# Designing an antibody against a cupin barrel

An aspartate, the second of an adjacent pair in a surface loop, marks this site on a Cupin 2 conserved barrel domain-containing protein from Actinomycetes. Around it lie a stretch of helix and strands carrying lysine and isoleucine. The binder is an antibody Fv, numbered sequentially along each chain rather than by an antibody scheme. Every structure here is modeled, and every verdict on binding is predicted from the modeled interface, not measured.

Target sequence: MDKKSLTAAARQQLKLAASATSGRSSQTLYGGHTHSLRQTLIALTAGQSLAEHETHGEATLQVLTGTLILICGTNEWKGSPGDLLVIPSARHSVKAIDDAVFLLTVAK

Starting design: VH: QVQLVQSGAEVKKPGASVKVSCKAFGYTFTDSYMHWVRQAPGQGLEWVGWINAINGGTNYAQKFQGRVTMTRDTSISTAYMELSRLRSDDTAVYYCARRSLGRNALDIWGQGTMVTVSS VL: DIQMTQSPSSVSASVGDRVTIACRASESVSYALNWYQQRPGKAPQLLIYAADNLYSGVPSRFSGSGSGTDFTLTINSLQPEDFATYYCQQVFTLPHTFGGGTKLEIK

Folding the sequences together gives this model.
């Protein structure tokens, strides 16, 4: 029933991130208090990071645009458009090499 | 169709200031950053700094801090770089270059503006 | 500031040759490295971004590789239009520093 263009949403989120002093923006596309699944579109301008944190449950990161690095301890994984990164349960962070937009999916 | 057109060559004396303009065509000026890069005759490229066309925020290489000012006028899609207290070693071609949308890279460059500093 | 060192500073080669150009960073820049081509009298042009991504419209004979501190631009089967100066640029941290350039000359 509902349809969203991830291509259009990614473009818009990147513009919002670029105008923000933090260089970051996000939009929850699906989810809420009553849902097991949450999908959040996140944009980072080049050089910006998401702070280190833990994910409780299964999570994936799908890169839509740009290049980013998923960091966990001493390990780094490069993400390019079209890549799916499985997020480890350990503490992790994300850094944008280019202006990047990714879809974060979390199942509780 | 996308292009950057810079102001013409300048000859200045030591101690003067120069202001170079860079007018954008064929894209939404406020969607990206404008970088400035210079090249002394026979030398390599040197990053001067950038301005965020959306919010006016800037970052300058330490070498130019205190002597360079980058501004923009969004109503005419134009970025400016002003360099003060000129010295002979500021003689260079000054380029504006657009940061690629979605890439941390300079994909469109202006034609360059030669600034000559001589007594 | 992160220093970028290119080697060699110049190289002579013939049409059809394979050429590699190196770029070394004084500290890790991860994948945040770009390559530019500058023909005499012209503004630079983007070739490669994020270490190994070919910019739109750039011939497939160009490729980039590396991460961290050591990067390589490779040109397979040189063409007459490839005789130019090549620059790397790190974009990991500000200021976004360039390498000193590598001039590719016809032999």
């Amino acid at each position: 029933m509902d349809k969203k263009s991830l291509t259009a949403a990614a473009r818009q989120q990147l513009k919002l991130a670029a105008s923000a002093t933090s260089g970051r923006s996000s939009q929850t596309l699906y989810g809420g208090h009553t849902h097991s699944l949450r999908q959040t579109l996140i944009a980072l301008t080049a050089g910006q990071s998401l702070a280190e944190h833990e994910t409780h449950g299964e999570a994936t990161l799908q890169v839509l645009t740009g290049t980013l690095i998923l960091i966990c301890g001493t390990n780094e994984w490069k993400g390019s458009p079209g890549d799916l990164l499985v997020i480890p349960s350990a503490r992790h962070s994300v850094k944008a090499i280019d202006d990047a937009v990714f879809l974060l999916t979390v199942a509780k | 169709q996308v292009q950057l057109v810079q102001s013409g060559a300048e000859v200045k004396k030591p101690g003067a200031s120069v202001k170079v303009s860079c007018k954008a065509f064929g894209y939404t000026f406020t969607d990206s950053y404008m970088h400035w890069v210079r090249q002394a005759p026979g030398q390599g490229l040197e990053w001067v700094g950038w301005i965020n066309a959306i919010n006016g925020g800037t970052n300058y290489a330490q070498k130019f801090q205190g002597r360079v000012t980058m501004t923009r006028d969004t109503s005419i899609s134009t970025a400016y770089m002003e360099l003060s207290r000129l010295r002979s070693d500021d003689t260079a071609v000054y380029y504006c270059a657009r940061r690629s949308l979605g890439r941390n890279a300079l994909d469109i460059w202006g034609q360059g503006t030669m600034v000559t500093v001589s007594s | 500031d992160i220093q970028m060192t290119q080697s060699p500073s110049s190289v002579s080669a013939s049409v059809g040759d394979r050429v590699t150009i190196a770029c070394r960073a004084s500290e890790s820049v991860s994948y945040a490295l770009n390559w530019y081509q500058q023909r005499p009298g012209k503004a630079p042009q983007l070739l490669i971004y994020a270490a190994d991504n070919l910019y739109s419209g750039v011939p497939s004979r160009f490729s980039g590789s590396g991460s961290g501190t050591d990067f390589t631009l490779t040109i397979n089967s040189l063409q007459p239009e490839d005789f130019a100066t090549y620059y790397c640029q790190q974009v990991f941290t500000l200021p976004h520093t360039f390498g000193g350039g590598t001039k590719l000359e016809i032999k």

At the start, heavy-chain Arg99 forms a salt bridge with that aspartate, target Asp99. The heavy chain also reaches the helix, while the light chain meets the strands. Each design is compared with its parent, the best design so far.

## The acidic loop and its surroundings

After heavy-chain G102E and R103D, does the antibody bind more or less avidly? Far less avidly, the prediction says. In the parent, both positions lie at the fringe of target Asp98, and Gly102 also grazes target Asp99. The design has no reliable pose, but placing new acids beside these aspartates plausibly causes repulsion. Neither edit is kept.

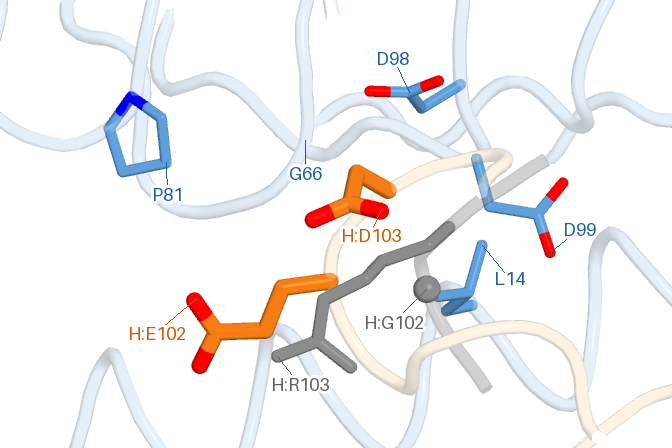
Heavy-chain G102E and R103D near target Leu14, Asp98 and Asp99, with old side chains gray, new ones orange and target residues blue. These views use one predicted model apiece and draw its polar contacts as dashes; the text counts only contacts that most of the models share.

What happens to binding with heavy-chain I54L and R103S plus light-chain S30T? It is predicted to get much weaker, so the parent stays. Heavy-chain Ile54 rests on target Ala18 and Ser19 in the helix, while the other edited residues only skim the target. Leucine's different branching may fit the helix less well, but with no settled pose the cause is unclear.

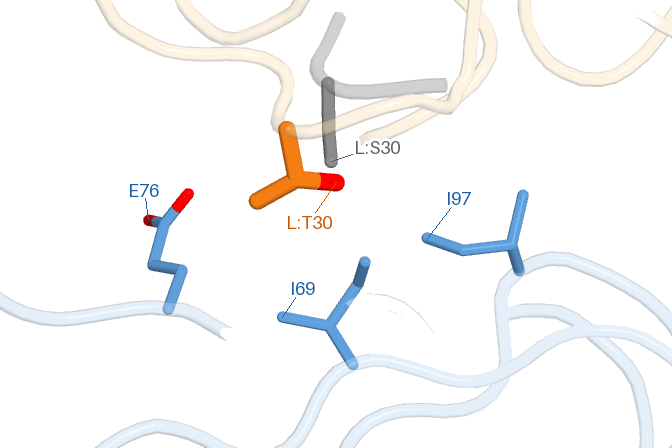
Light-chain S30T beside target Ile69, Glu76 and Ile97.

If light-chain Y31Q and A32I were the only differences from the parent, would binding remain the same? No, it is expected to fall sharply. In the parent's CDR-L1, Tyr31 lies against target Ile69 and Lys78, and Ala32 against target Ile97. No convincing complex emerges after the edits. Glutamine gives up the broad ring, and isoleucine may crowd a space that suits a methyl group.

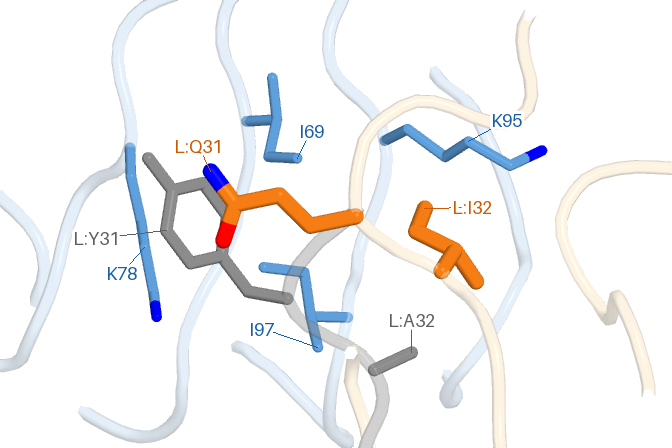
Light-chain Y31Q and A32I with target Ile69, Lys78, Lys95 and Ile97.

## The helix and the strands

Do heavy-chain D31L, I54N and G57N make binding more or less avid? Much less avid in the model, which cannot place the antibody with confidence. The edits remove the charge that pairs Asp31 with target Lys15 and make the helix contact at Ile54 polar. Gly57 has no steady contact to lose, though its backbone flexibility could matter.

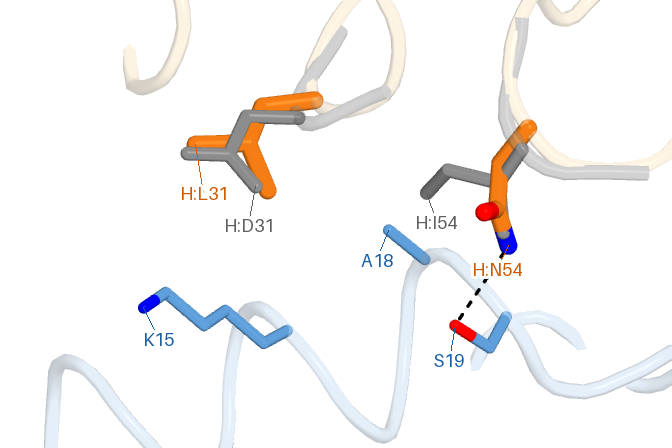
Heavy-chain I54N and D31L with target Lys15, Ala18 and Ser19.

What happens if we go with light-chain F92Q alone? Predicted binding gets far weaker. The parent's Phe92, in CDR-L3, leans on target Lys95, and the glutamine design has no dependable pose. A lysine has a long hydrocarbon stem beneath its charge, which an aromatic ring probably covers better than an amide can.

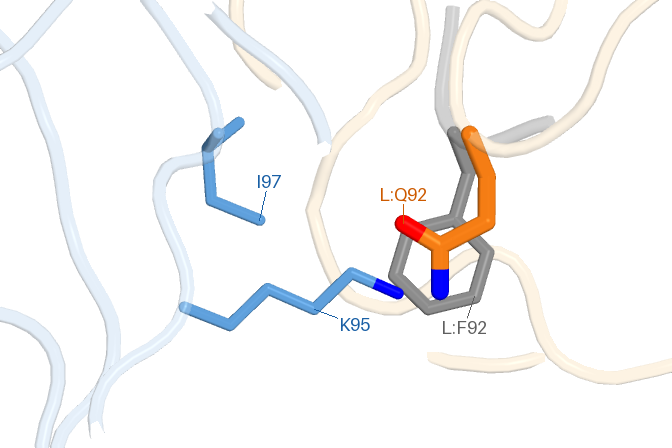
Light-chain F92Q beside target Lys95 and Ile97.

Would binding stay the same with only heavy-chain D31L? No, it is predicted to decrease. Leucine cannot keep the salt bridge to target Lys15, and the pose becomes uncertain. This comparison does not distinguish the loss of aspartate from a poor fit of leucine itself.

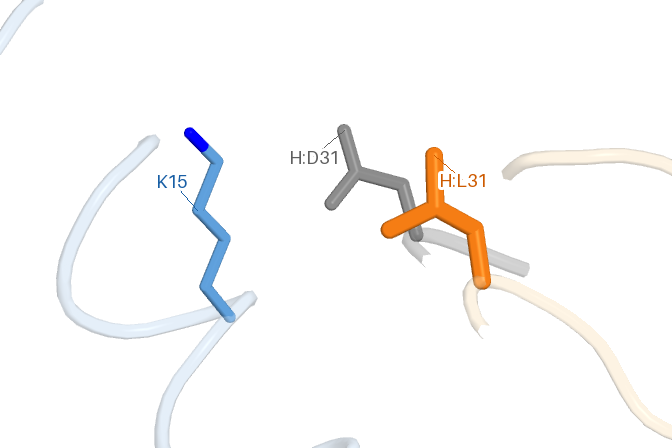
Heavy-chain D31L beside target Lys15.

After heavy-chain I54D, is the target held more or less avidly? Less avidly, by the prediction, and the starting design remains the parent. Isoleucine's packing against target Ala18 and Ser19 gives way to an unresolved pose. A likely reason is that a carboxylate is costly to pull out of water and finds no positive partner in those residues.

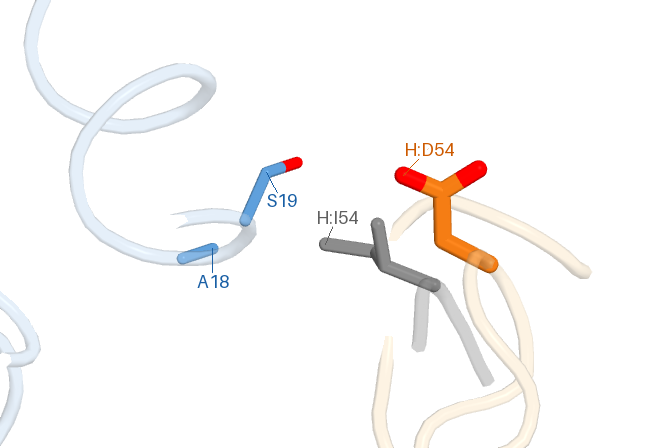
Heavy-chain I54D beside target Ala18 and Ser19.

What becomes of binding with heavy-chain G57Q and light-chain D52E and F92W? It is predicted to improve, and all three edits carry forward. Heavy-chain Gln57 hydrogen-bonds to the backbone of target Thr21, where glycine makes no steady contact. Light-chain Glu52 keeps aspartate's salt bridge to target Lys78. Light-chain Trp92 spreads beyond target Lys95 onto Ile69, Ile71 and Ile97, and its backbone hydrogen-bonds to that lysine.

Elsewhere, heavy-chain Gly102 gains a backbone-to-backbone bond with target Asp99. Some contacts drop away: heavy-chain Asp31 with target Lys15, heavy-chain Asn104 with target Asp98, and light-chain Ala32 with target Ile97. The larger ring seems suited to the isoleucine patch, but no single edit can take the credit.

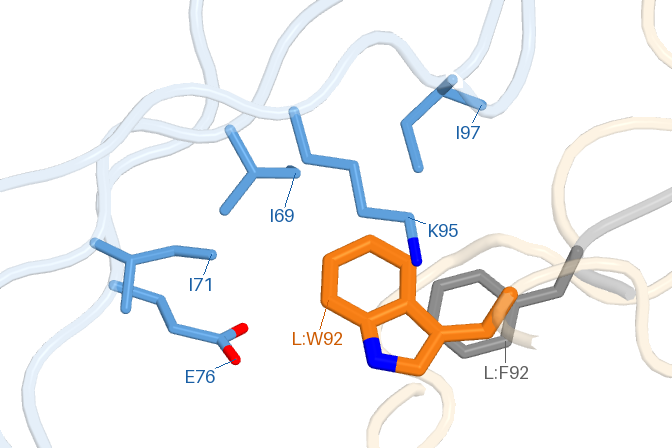
Light-chain F92W among target Ile69, Ile71, Lys95 and Ile97.

## The salt bridges and neighboring packing

If heavy-chain N55S and R99L and light-chain E52D were the only changes, would binding hold steady? No, the computed binding drops steeply, leaving no trustworthy pose. In the parent, heavy-chain Asn55 bonds to the backbone of target Ser19, and heavy-chain Arg99 pairs with target Asp99. Serine may be too short, and leucine has no charge. E52D restores a residue that reaches target Lys78 in the starting design, so the heavy-chain edits are the likelier causes.

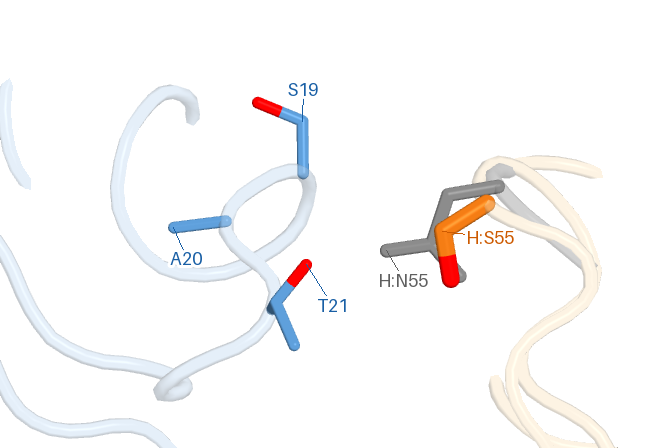
Heavy-chain N55S, laid onto the earlier design's pose, with target Ser19, Ala20 and Thr21.

With heavy-chain R99E alone, does the antibody bind more or less avidly? Far less avidly, according to the model, and its placement is uncertain. The edit replaces the positive partner of target Asp99 with another acid. Attraction presumably turns to repulsion, which fits a need for positive charge here.

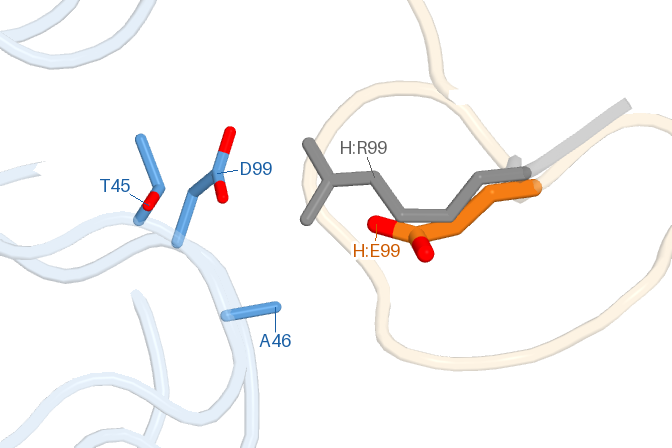
Heavy-chain R99E with target Thr45, Ala46 and Asp99.

What do light-chain S28L and Y31G do to binding? They are predicted to weaken it greatly, and no clear pose remains. Ser28 only brushes target Glu76, whereas Tyr31 covers target Ile69 and Lys78, which glycine has no side chain to do. Both designs lacking this tyrosine fare badly, suggesting that the ring matters, though neither changes it alone.

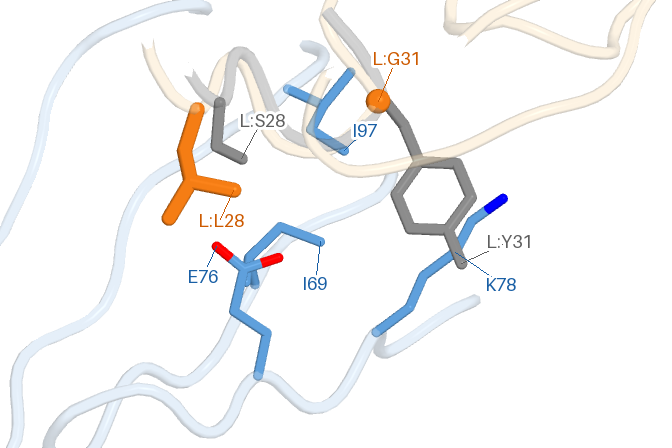
Light-chain Y31G and S28L with target Ile69, Glu76 and Lys78.

Would binding be unchanged by heavy-chain I54L and N104W? No, a large decrease is predicted, and the parent stands. Its Ile54 meets the target helix, and its Asn104 sits against target Ala46. Tryptophan may be too bulky there, but the design has no firm pose, and I54L also appears in an earlier poor design.

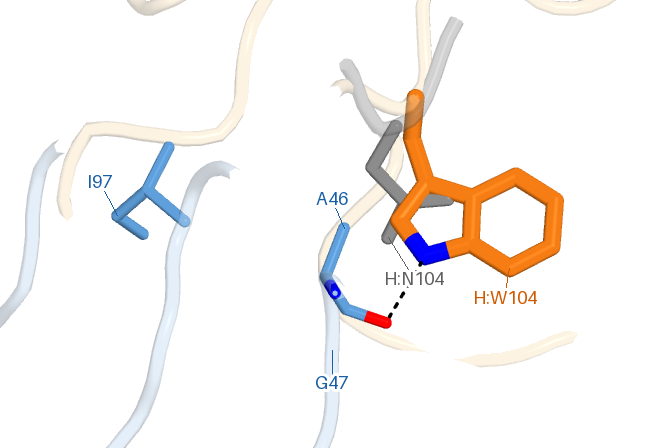
Heavy-chain N104W with target Ala46, Gly47 and Ile97.

## CDR-L3 and CDR-H3

After light-chain V91T, is binding more or less avid? Far more avid, the model suggests, and this design becomes the parent. Neither valine nor threonine steadily touches the target. Elsewhere, heavy-chain Leu101 now rests on target Ala18, the backbone of heavy-chain Gly102 gains a further bond to target Asp99, and heavy-chain Asn104 bonds to the backbone of target Ile97. Light-chain Trp92 loses touch with target Ile71.

Threonine has nearly valine's shape, with a hydroxyl replacing a methyl. It may help position CDR-H3, though the contacts do not show how.

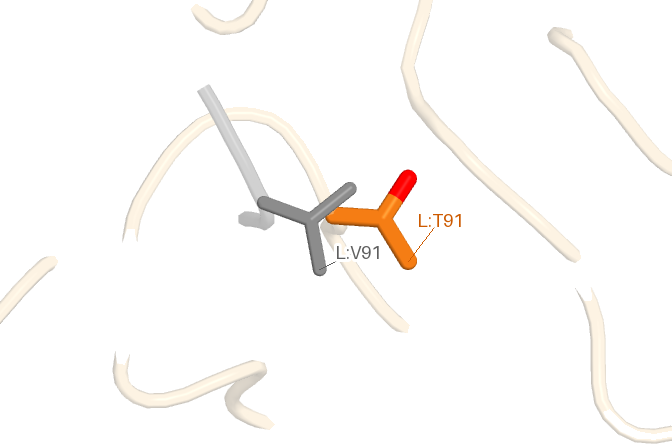
Light-chain V91T, with no target residue close enough to be drawn.

What happens if we go with heavy-chain G102R and N104Y? Modeled binding gets much weaker, and both edits are dropped. Arg102 keeps the backbone-to-backbone bond with target Asp99 but loses glycine's additional bond to it. Tyr104 lies on target Ala46 and Gly47 and retains a backbone bond to target Asp98, which this parent also has, but loses the bond to target Ile97.

Heavy-chain Arg103 gains packing and a salt bridge with target Asp98, and light-chain Trp92 regains target Ile71. However, heavy-chain Leu101 leaves target Ala18, and light-chain Tyr31 leaves target Ile69. The larger residues seem to disturb a close fit, and the new contacts do not compensate.

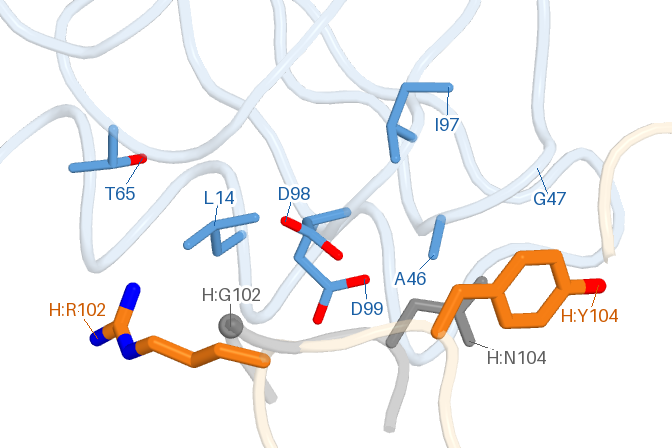
Heavy-chain N104Y and G102R with target Ala46, Gly47, Ile97, Asp98 and Asp99.

If heavy-chain S100L and R103I were the only differences, would binding remain the same? No, it is predicted to increase, and both edits join the parent. Before and after, position 100 only grazes target Asp99, and position 103 only grazes target Asp98, so the contacts do not explain the gain. The hydrophobic side chains might steady the antibody's own loop.

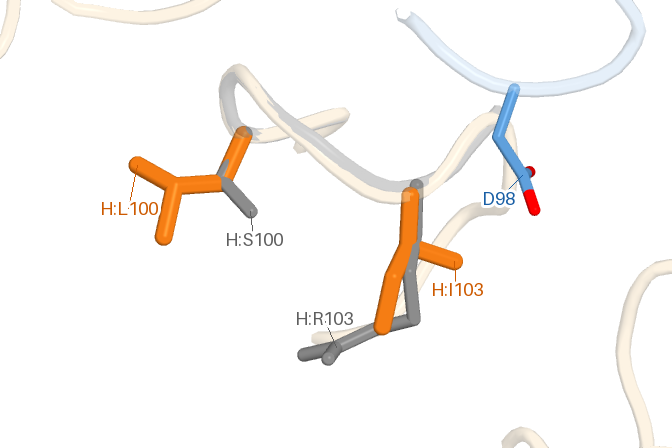
Heavy-chain S100L and R103I near target Asp98.

## From the helix lysine to the acidic loop

Does heavy-chain D31A make the antibody bind more or less avidly? Apparently neither, as predicted binding looks unchanged, and the parent is retained. In this parent, Asp31 again forms its salt bridge with target Lys15. Alanine makes no steady contact, and light-chain Tyr31 also slips off target Ile69. The bridge seems to add little, perhaps because water competes for both charges.

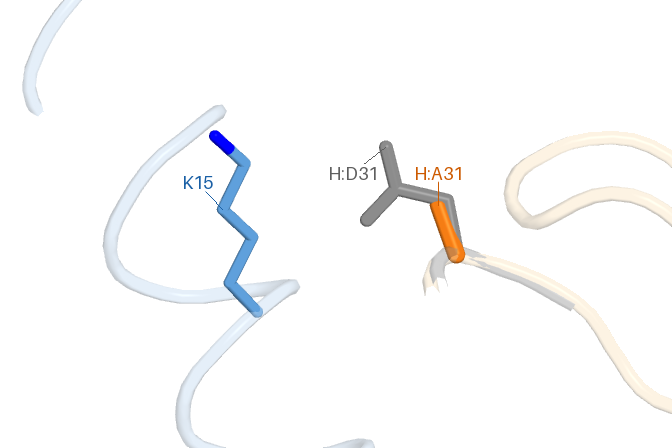
Heavy-chain D31A beside target Lys15.

And what happens with heavy-chain D31Y? Very little: computed binding is about the same, so aspartate stays. Tyrosine trades the salt bridge for packing against target Lys15. With both alanine and tyrosine tolerated, the earlier D31L setback may reflect leucine itself or the different parent more than the missing charge.

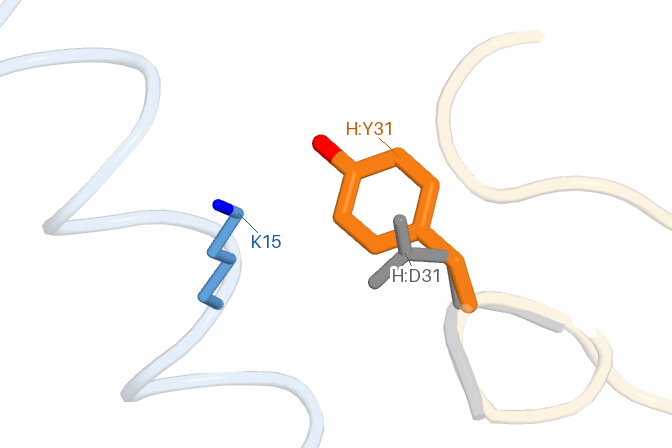
Heavy-chain D31Y beside target Lys15.

Would binding stay level with heavy-chain L101K, G102D and N104Y? No, it is expected to decrease greatly, and no credible pose is found. In the parent's CDR-H3, Leu101 covers target Ala18, Gly102 bonds to target Asp99, and Asn104 engages target Ala46, Ile97 and Asp98. The edits put a charge at a nonpolar contact, an acid beside acids, and a ring in place of a small amide. Any of these could be responsible.

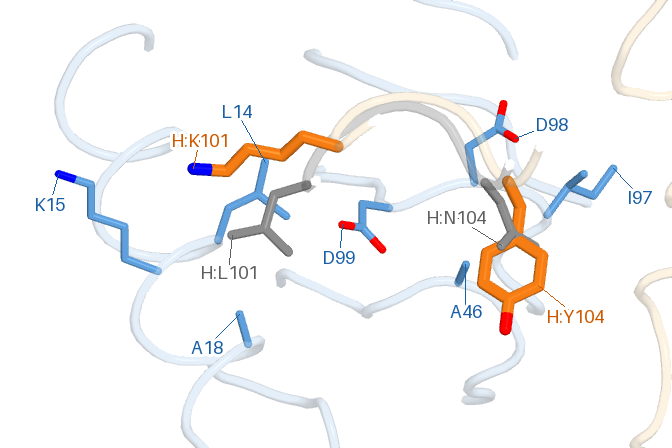
Heavy-chain N104Y and L101K with target Ala18, Ala46, Ile97, Asp98 and Asp99.

## The whole interface

The best design carries heavy-chain G57Q, S100L and R103I with light-chain D52E, V91T and F92W. It is predicted to bind far better than the start, and its interface is modeled with confidence.

Final design: VH: QVQLVQSGAEVKKPGASVKVSCKAFGYTFTDSYMHWVRQAPGQGLEWVGWINAINGQTNYAQKFQGRVTMTRDTSISTAYMELSRLRSDDTAVYYCARRLLGINALDIWGQGTMVTVSS VL: DIQMTQSPSSVSASVGDRVTIACRASESVSYALNWYQQRPGKAPQLLIYAAENLYSGVPSRFSGSGSGTDFTLTINSLQPEDFATYYCQQTWTLPHTFGGGTKLEIK

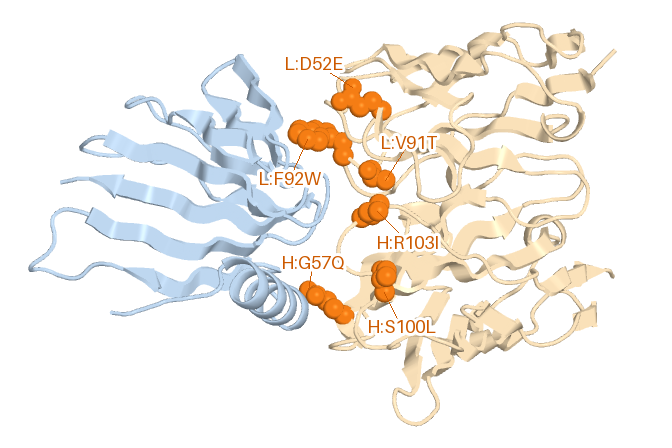
The final complex, with the target pale blue, the binder pale orange and side chains that differ from the start as orange spheres.

What does this target want from a binder? At its acidic loop, the predictions favor a positive heavy-chain Arg99 facing target Asp99, with compact heavy-chain Gly102 and Asn104 hydrogen-bonding along target Ile97 to Asp99. On the strands, they favor aromatic light-chain residues at 31 and 92 over the isoleucines and lysine stems, and an acid at light-chain 52 pairs with target Lys78. At the helix, the favored design sets nonpolar heavy-chain Ile54 and Leu101 against target Ala18, while heavy-chain Asn52, Asn55 and Gln57 bond to the nearby target backbone.

Positions with little direct contact matter too: the predictions favor light-chain Thr91 and the heavy-chain pair Leu100 and Ile103, whereas the salt bridge from heavy-chain Asp31 looks dispensable in the final design. They disfavor acids at heavy-chain 54 and 99 and glutamine at light-chain 92. Less certainly, because the edits come in groups, they also argue against removing the ring at light-chain 31 or adding charge or bulk at heavy-chain 102 and bulk at 104.